Student: What are we starting from?

Tutor: An antibody Fv and the protein component of ribonuclease P from Bacteroidales. Every structure and binding outcome here is computed from models, not measured.

Student: Then here is the target: MADARPHSLPKSERLCSRKALQRLFTGSRRSVSVFPIRAVFAGSEKPGIRILVSVGKRHFKRAVRRNRVKRQLREAYRLNKQILRDWEGGLDIAFLWNTAEILPTRAVMLKMQHLLHRIHESASPAK

And the starting Fv: VH: QVQLVQSGAEVKKPGASVKVSCKASGYTLTRRLKHWVRQAPGQGLEWMGRIRTSTGETKYAPRLQDRVTMTRDTSTSTVYMELSSLRSEDTAVYYCASFHYKEDYWGQGTTVTVSS VL: DVVMTQSPLSLPVTLGQPASISCKSSQSLPELVAYLYINWFQQRPGQSPRRLIYQGKYRSPGVPDRFSGSGSGTDFTLKISRVEAEDVGVYYCLQDLDTFSLFGQGTRLEIK

How does it sit?

Tutor: Numbering runs sequentially along each chain, and residues without VH or VL belong to the target. CDR-L1 lies against helical residues, including Leu79, Ile83, Met109 and Gln113. VH meets the loop from Arg85 to Glu88, while VL Asp96 and Asp98 form salt bridges with Arg85.

Student: The first round is VL T99D, where threonine grazes Ala4. Does it do anything to binding?

Tutor: Yes, it is predicted to weaken it. No reliable pose emerges, and so faint an original contact doesn't explain why.

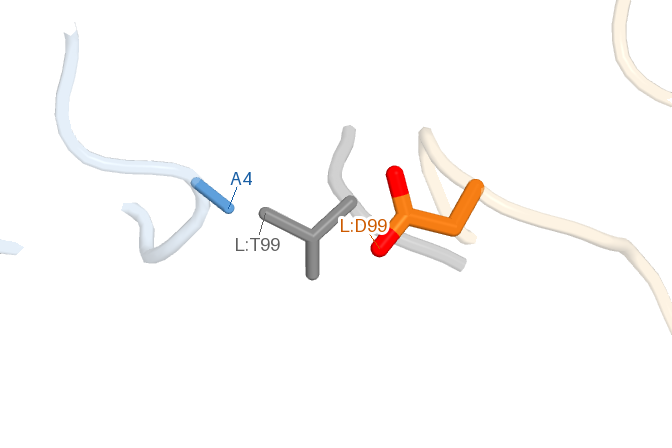
VL T99D near Ala4, with the old side chain gray, the new one orange and target residues blue. These views use one predicted model apiece and draw its polar contacts as dashes; the discussion ignores those that don't recur across predictions.

Student: Next is VH L33R with VL P30H/L97A/D98T. VH Leu33 rests on Arg85 and Asp86, and its backbone bonds to Glu88. VL Pro30 meets His7 and Leu79, VL Leu97 brushes Pro6 and Arg85, and VL Asp98 pairs with Arg85. Your verdict?

Tutor: Unfavourable; predicted binding goes down, and the pose is uncertain. Adding positive charge near Arg85 while removing its acidic partner may contribute.

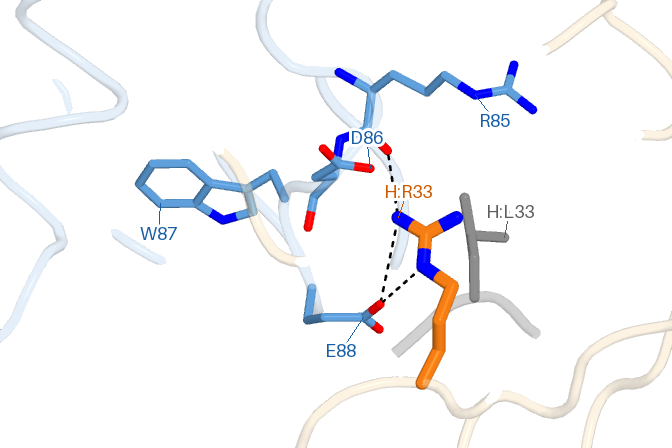
VH L33R with target residues Arg85 to Glu88.

Student: VL Leu36 lies against Asn80 and Ile83. Is VL L36I a gain-of-binding variant?

Tutor: No, it loses binding in the model. Isoleucine keeps both contacts, but others rearrange: VH Arg32 engages Asp86 and Glu88, while VH Leu33 and Arg52 each lose a hydrogen bond to that loop. Branching nearer the backbone may subtly alter the fit.

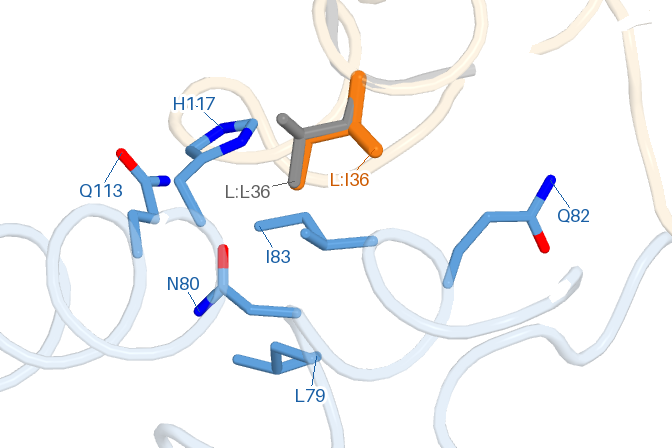
VL L36I among Asn80, Ile83 and Gln113.

Student: Consider VH L33F/Y101I with VL Y37F/D96I. Besides VH Leu33, this changes VH Tyr101, which touches Asp86, His120 and Glu121; VL Tyr37, which meets His7 and Gln82; and VL Asp96, which holds Gln82 and Arg85. A weaker or stronger partner?

Tutor: Far weaker, the model suggests, with no trustworthy pose. Removing the hydroxyl that bonds to His7 and a carboxylate that pairs with Arg85 plausibly costs a lot, though no single substitution can be blamed.

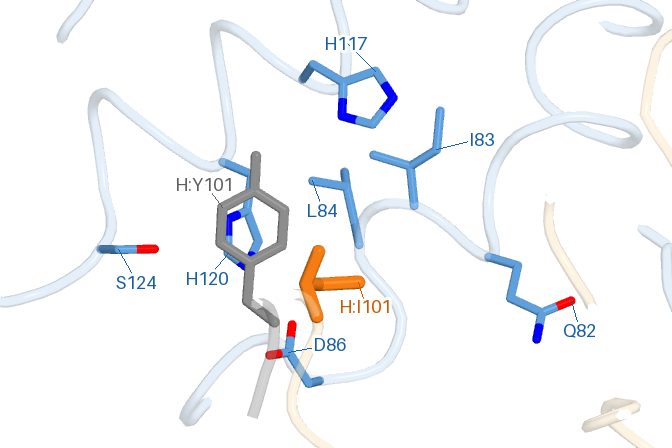
VH Y101I near Asp86 and His120.

Student: Would VH S54H/F99H with VL V33A/L36Y help or hurt? VH Ser54 bonds to Glu88, VH Phe99 skims Asp86, VL Val33 touches Leu79, and VL Leu36 meets Asn80 and Ile83.

Tutor: Hurt, and badly, by prediction. The pose is unresolved. Alanine may cover too little of Leu79, and tyrosine may crowd the helix.

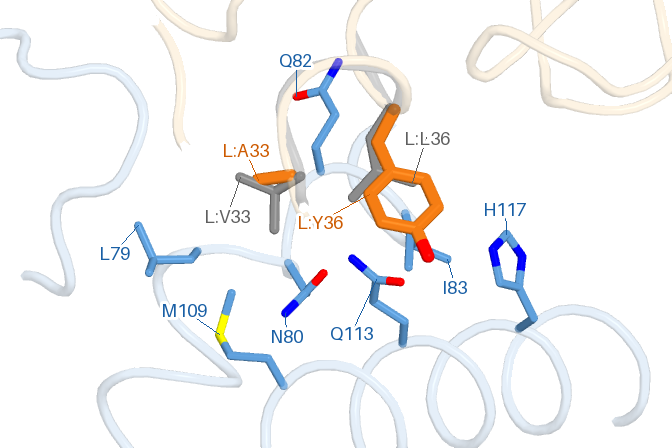
VL V33A/L36Y laid onto the earlier design's pose, near Leu79, Asn80 and Ile83.

Student: Now VL L32M/Q55H/L97G. VL Leu32 meets Arg106, Met109 and Gln113, VL Gln55 grazes Ile83 and His117, and VL Leu97 brushes Pro6 and Arg85. Does binding change?

Tutor: Yes, it is predicted to strengthen, making this the running best. The methionine also reaches Leu110, while the histidine rests on Ile83 and bonds to His117. The backbones of VL Gly97 and Asp96 now bond to Arg85, and that of VL Asp98 to Asp3. A longer hydrophobic chain, a polar ring and a more flexible loop could all contribute.

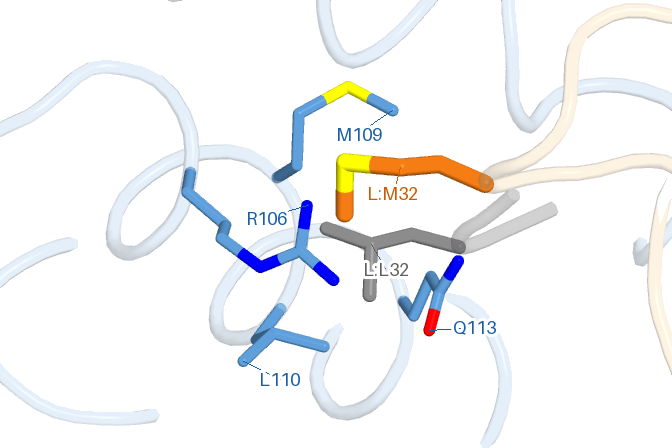
VL L32M beside Arg106, Met109, Leu110 and Gln113.

Student: On that design, VH Arg32 only just reaches Asp86 and Glu88. What verdict for VH R32S?

Tutor: Favourable; computed binding rises, and the serine is carried forward. It merely grazes Glu88, and VL Val2 loses touch with Ala2, so the contacts don't explain the gain.

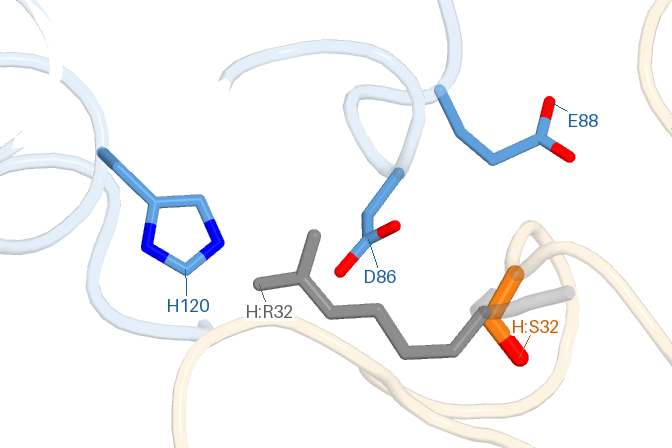
VH R32S near Asp86 and Glu88.

Student: VL Val33 touches Leu79, VL Tyr37 meets His7 and Gln82, and VL Asp98 meets Pro6 and Arg85. Does VL V33S/Y37N/D98M count as a gain?

Tutor: No, modelled binding falls. Serine bonds to the Leu79 backbone and asparagine to Gln82, but methionine only brushes Asp3. The new bonds probably cannot repay the lost packing, His7 bond and Arg85 salt bridge.

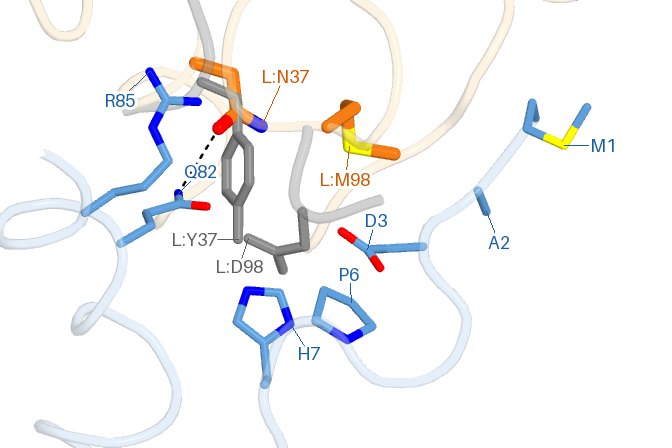
VL Y37N/D98M near Asp3, His7, Gln82 and Arg85.

Student: Take VH T55Y/K102Y with VL L36T/D98Y. VH Thr55 and Lys102 lightly touch Pro47 and Glu121 respectively, VL Leu36 rests on Ile83, and VL Asp98 still pairs with Arg85. Weaker or stronger?

Tutor: Much weaker, the prediction says, and no dependable pose remains. The added rings may not fit, and an acidic partner for Arg85 is gone again.

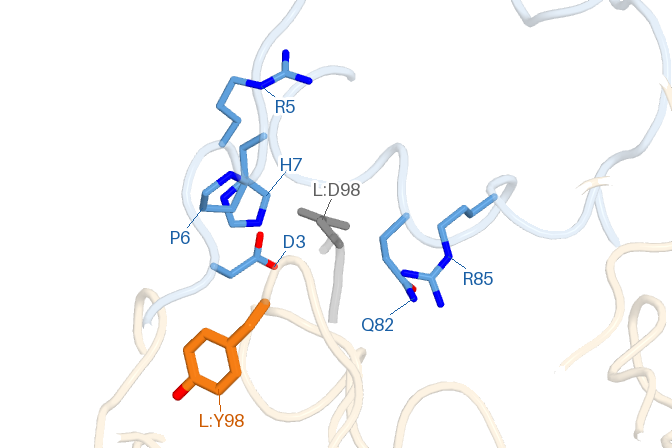
VL D98Y laid onto the earlier design's pose, near Pro6 and Arg85.

Student: VH Tyr101 lies against His120, VL Leu36 against Ile83, and VL Tyr58 against His117. Would VH Y101H with VL L36P/Y58I help or hurt?

Tutor: It is expected to hurt. The pose shifts. Histidine adds bonds to the Ala123 and Ser124 backbones and isoleucine keeps His117, but proline has no lasting contact, and VH Leu33 and Arg52 release Glu88. Those losses may outweigh the additions.

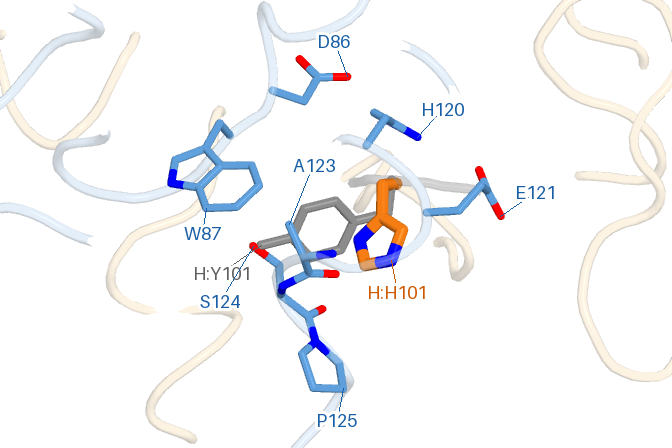
VH Y101H near His120, Ala123 and Ser124.

Student: VL M32L/H55Q/D98E/T99D reverts the residues touching Leu110 and Ile83. It also replaces VL Asp98, paired with Arg85, and VL Thr99, now bonded to Asp3. Any effect?

Tutor: Yes, predicted binding weakens. Leucine misses Leu110, glutamine keeps His117 but loses Ile83, and neither new acid makes a stable contact. Keeping the charge at VL 98 is apparently not enough here, and aspartate at VL 99 may repel Asp3.

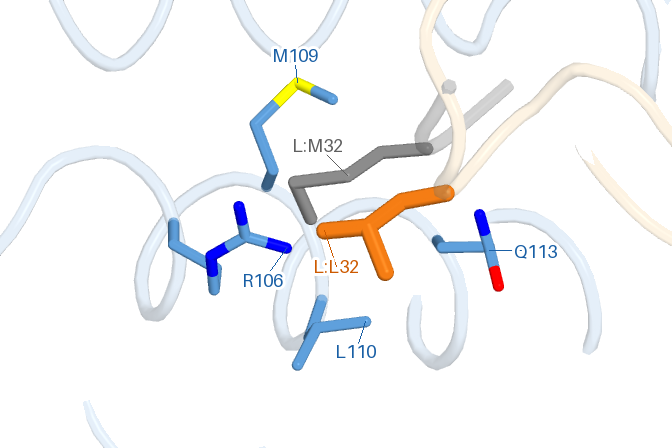
VL M32L beside Arg106, Met109, Leu110 and Gln113.

Student: VH Arg50 sits near the like-charged Arg85, VL Tyr35 bonds to Gln113, and VL Phe100 covers Met1 and Ala2. How would you judge VH R50K with VL Y35S/F100L?

Tutor: Unfavourable; computed binding drops. None of the new residues holds a lasting contact. Any relief of repulsion seems insufficient, perhaps because the ring against the target's N-terminus is lost.

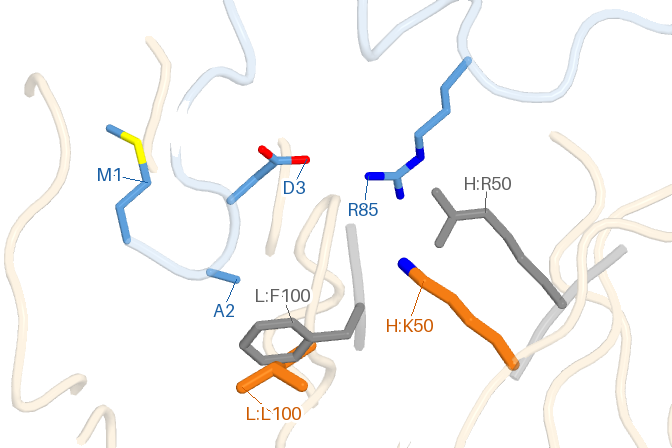
VH R50K and VL F100L, with Met1, Ala2, Asp3 and Arg85.

Student: Next, VH H35Y/S54T/Y101R with VL Y35N. VH His35 has no stable contact, VH Ser54 bonds to Glu88, VH Tyr101 touches His120, and VL Tyr35 bonds to Gln113. Is this a gain?

Tutor: Yes, a predicted gain, and it becomes the running best. VH Tyr35 bonds to Arg85. VH Arg101 forms a salt bridge with Glu88, lies along Trp87 and His120, and bonds to Asp86 and Ser122. Its reach and charge seem to suit this acidic stretch, though the credit is shared. The gain comes despite VH Thr54 only grazing Gly89, VL Asn35 making no firm contact, and VH Leu33 and Arg52 releasing Glu88.

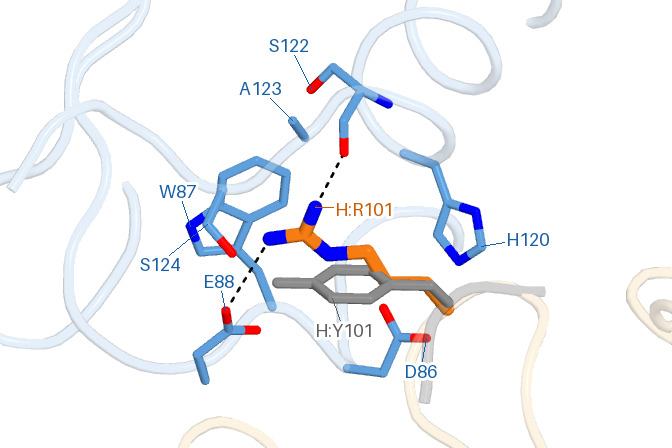
VH Y101R among Asp86, Trp87, Glu88, His120 and Ser122.

Student: What about VH R101Y with VL N35G/H55Q/F100L? Besides that arginine and the uninvolved VL Asn35, it changes VL His55, touching Ile83, His117 and His120, and VL Phe100, covering Met1 to Asp3. Stronger or weaker?

Tutor: Far weaker in the model. Tyrosine keeps Asp86 and His120 and adds His117 and Glu121, but gives up Trp87, Glu88 and Ser122. Glutamine retains only its His117 bond, while glycine and leucine make no firm contact. Loosening several regions together probably explains the large drop.

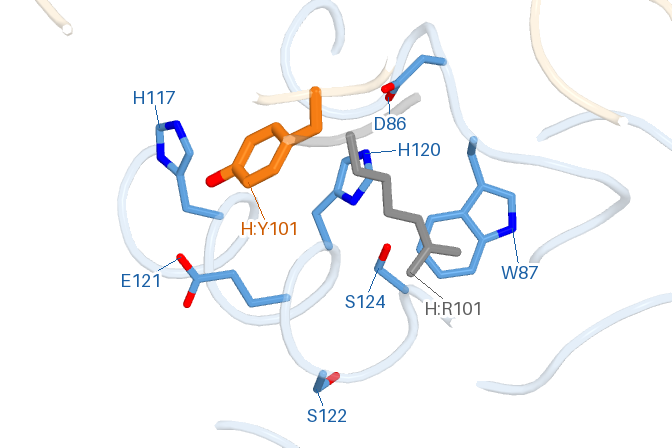
VH R101Y near Asp86, Glu88, His117, His120 and Glu121.

Student: VL Lys57 has no persistent target contact. Would VL K57T help or hurt?

Tutor: Neither, really; predicted binding is about the same, so lysine stays. Threonine doesn't engage the target either, which likely explains it.

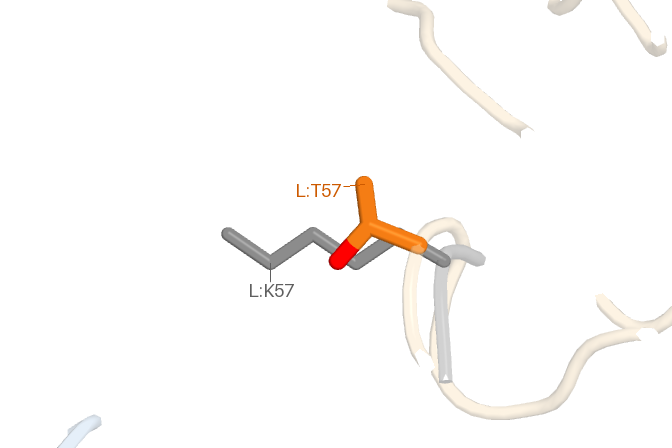
VL K57T, with no target residue close enough to be drawn.

Student: Which design comes out best overall?

Tutor: The one carrying VH R32S/H35Y/S54T/Y101R and VL L32M/Y35N/Q55H/L97G. It is predicted to bind far better than the start, with moderate confidence in its interface.

Its sequence is: VH: QVQLVQSGAEVKKPGASVKVSCKASGYTLTRSLKYWVRQAPGQGLEWMGRIRTTTGETKYAPRLQDRVTMTRDTSTSTVYMELSSLRSEDTAVYYCASFHRKEDYWGQGTTVTVSS VL: DVVMTQSPLSLPVTLGQPASISCKSSQSLPEMVANLYINWFQQRPGQSPRRLIYHGKYRSPGVPDRFSGSGSGTDFTLKISRVEAEDVGVYYCLQDGDTFSLFGQGTRLEIK

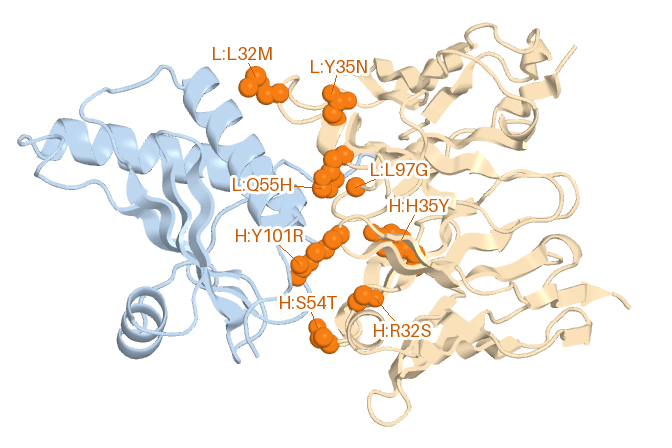
The whole final complex, with the target pale blue, the binder pale orange and side chains that differ from the start as orange spheres.

Student: So what does this target want from a binder?

Tutor: The predictions favor polar partners for the Arg85 to Glu88 loop: aspartate at VL 96, tyrosine at VH 35 and arginine at VH 101, with glycine at VL 97 offering its backbone. Against the helices, they favor hydrophobic VL Met32, Val33 and Leu36, plus rings at VL Tyr37, His55 and Tyr58. At the target's N-terminus, they favor VL Asp98, Thr99 and Phe100, although VL Asp98 ends up bonding to Asp3 through its backbone instead of pairing with Arg85.

They disfavor an acid at VL 99, and every replacement tried at VL 36 or 98 appears in a design with weaker predicted binding. Most substitutions come in groups, so the firmest single-position preferences are serine over arginine at VH 32, leucine over isoleucine at VL 36, and threonine over aspartate at VL 99.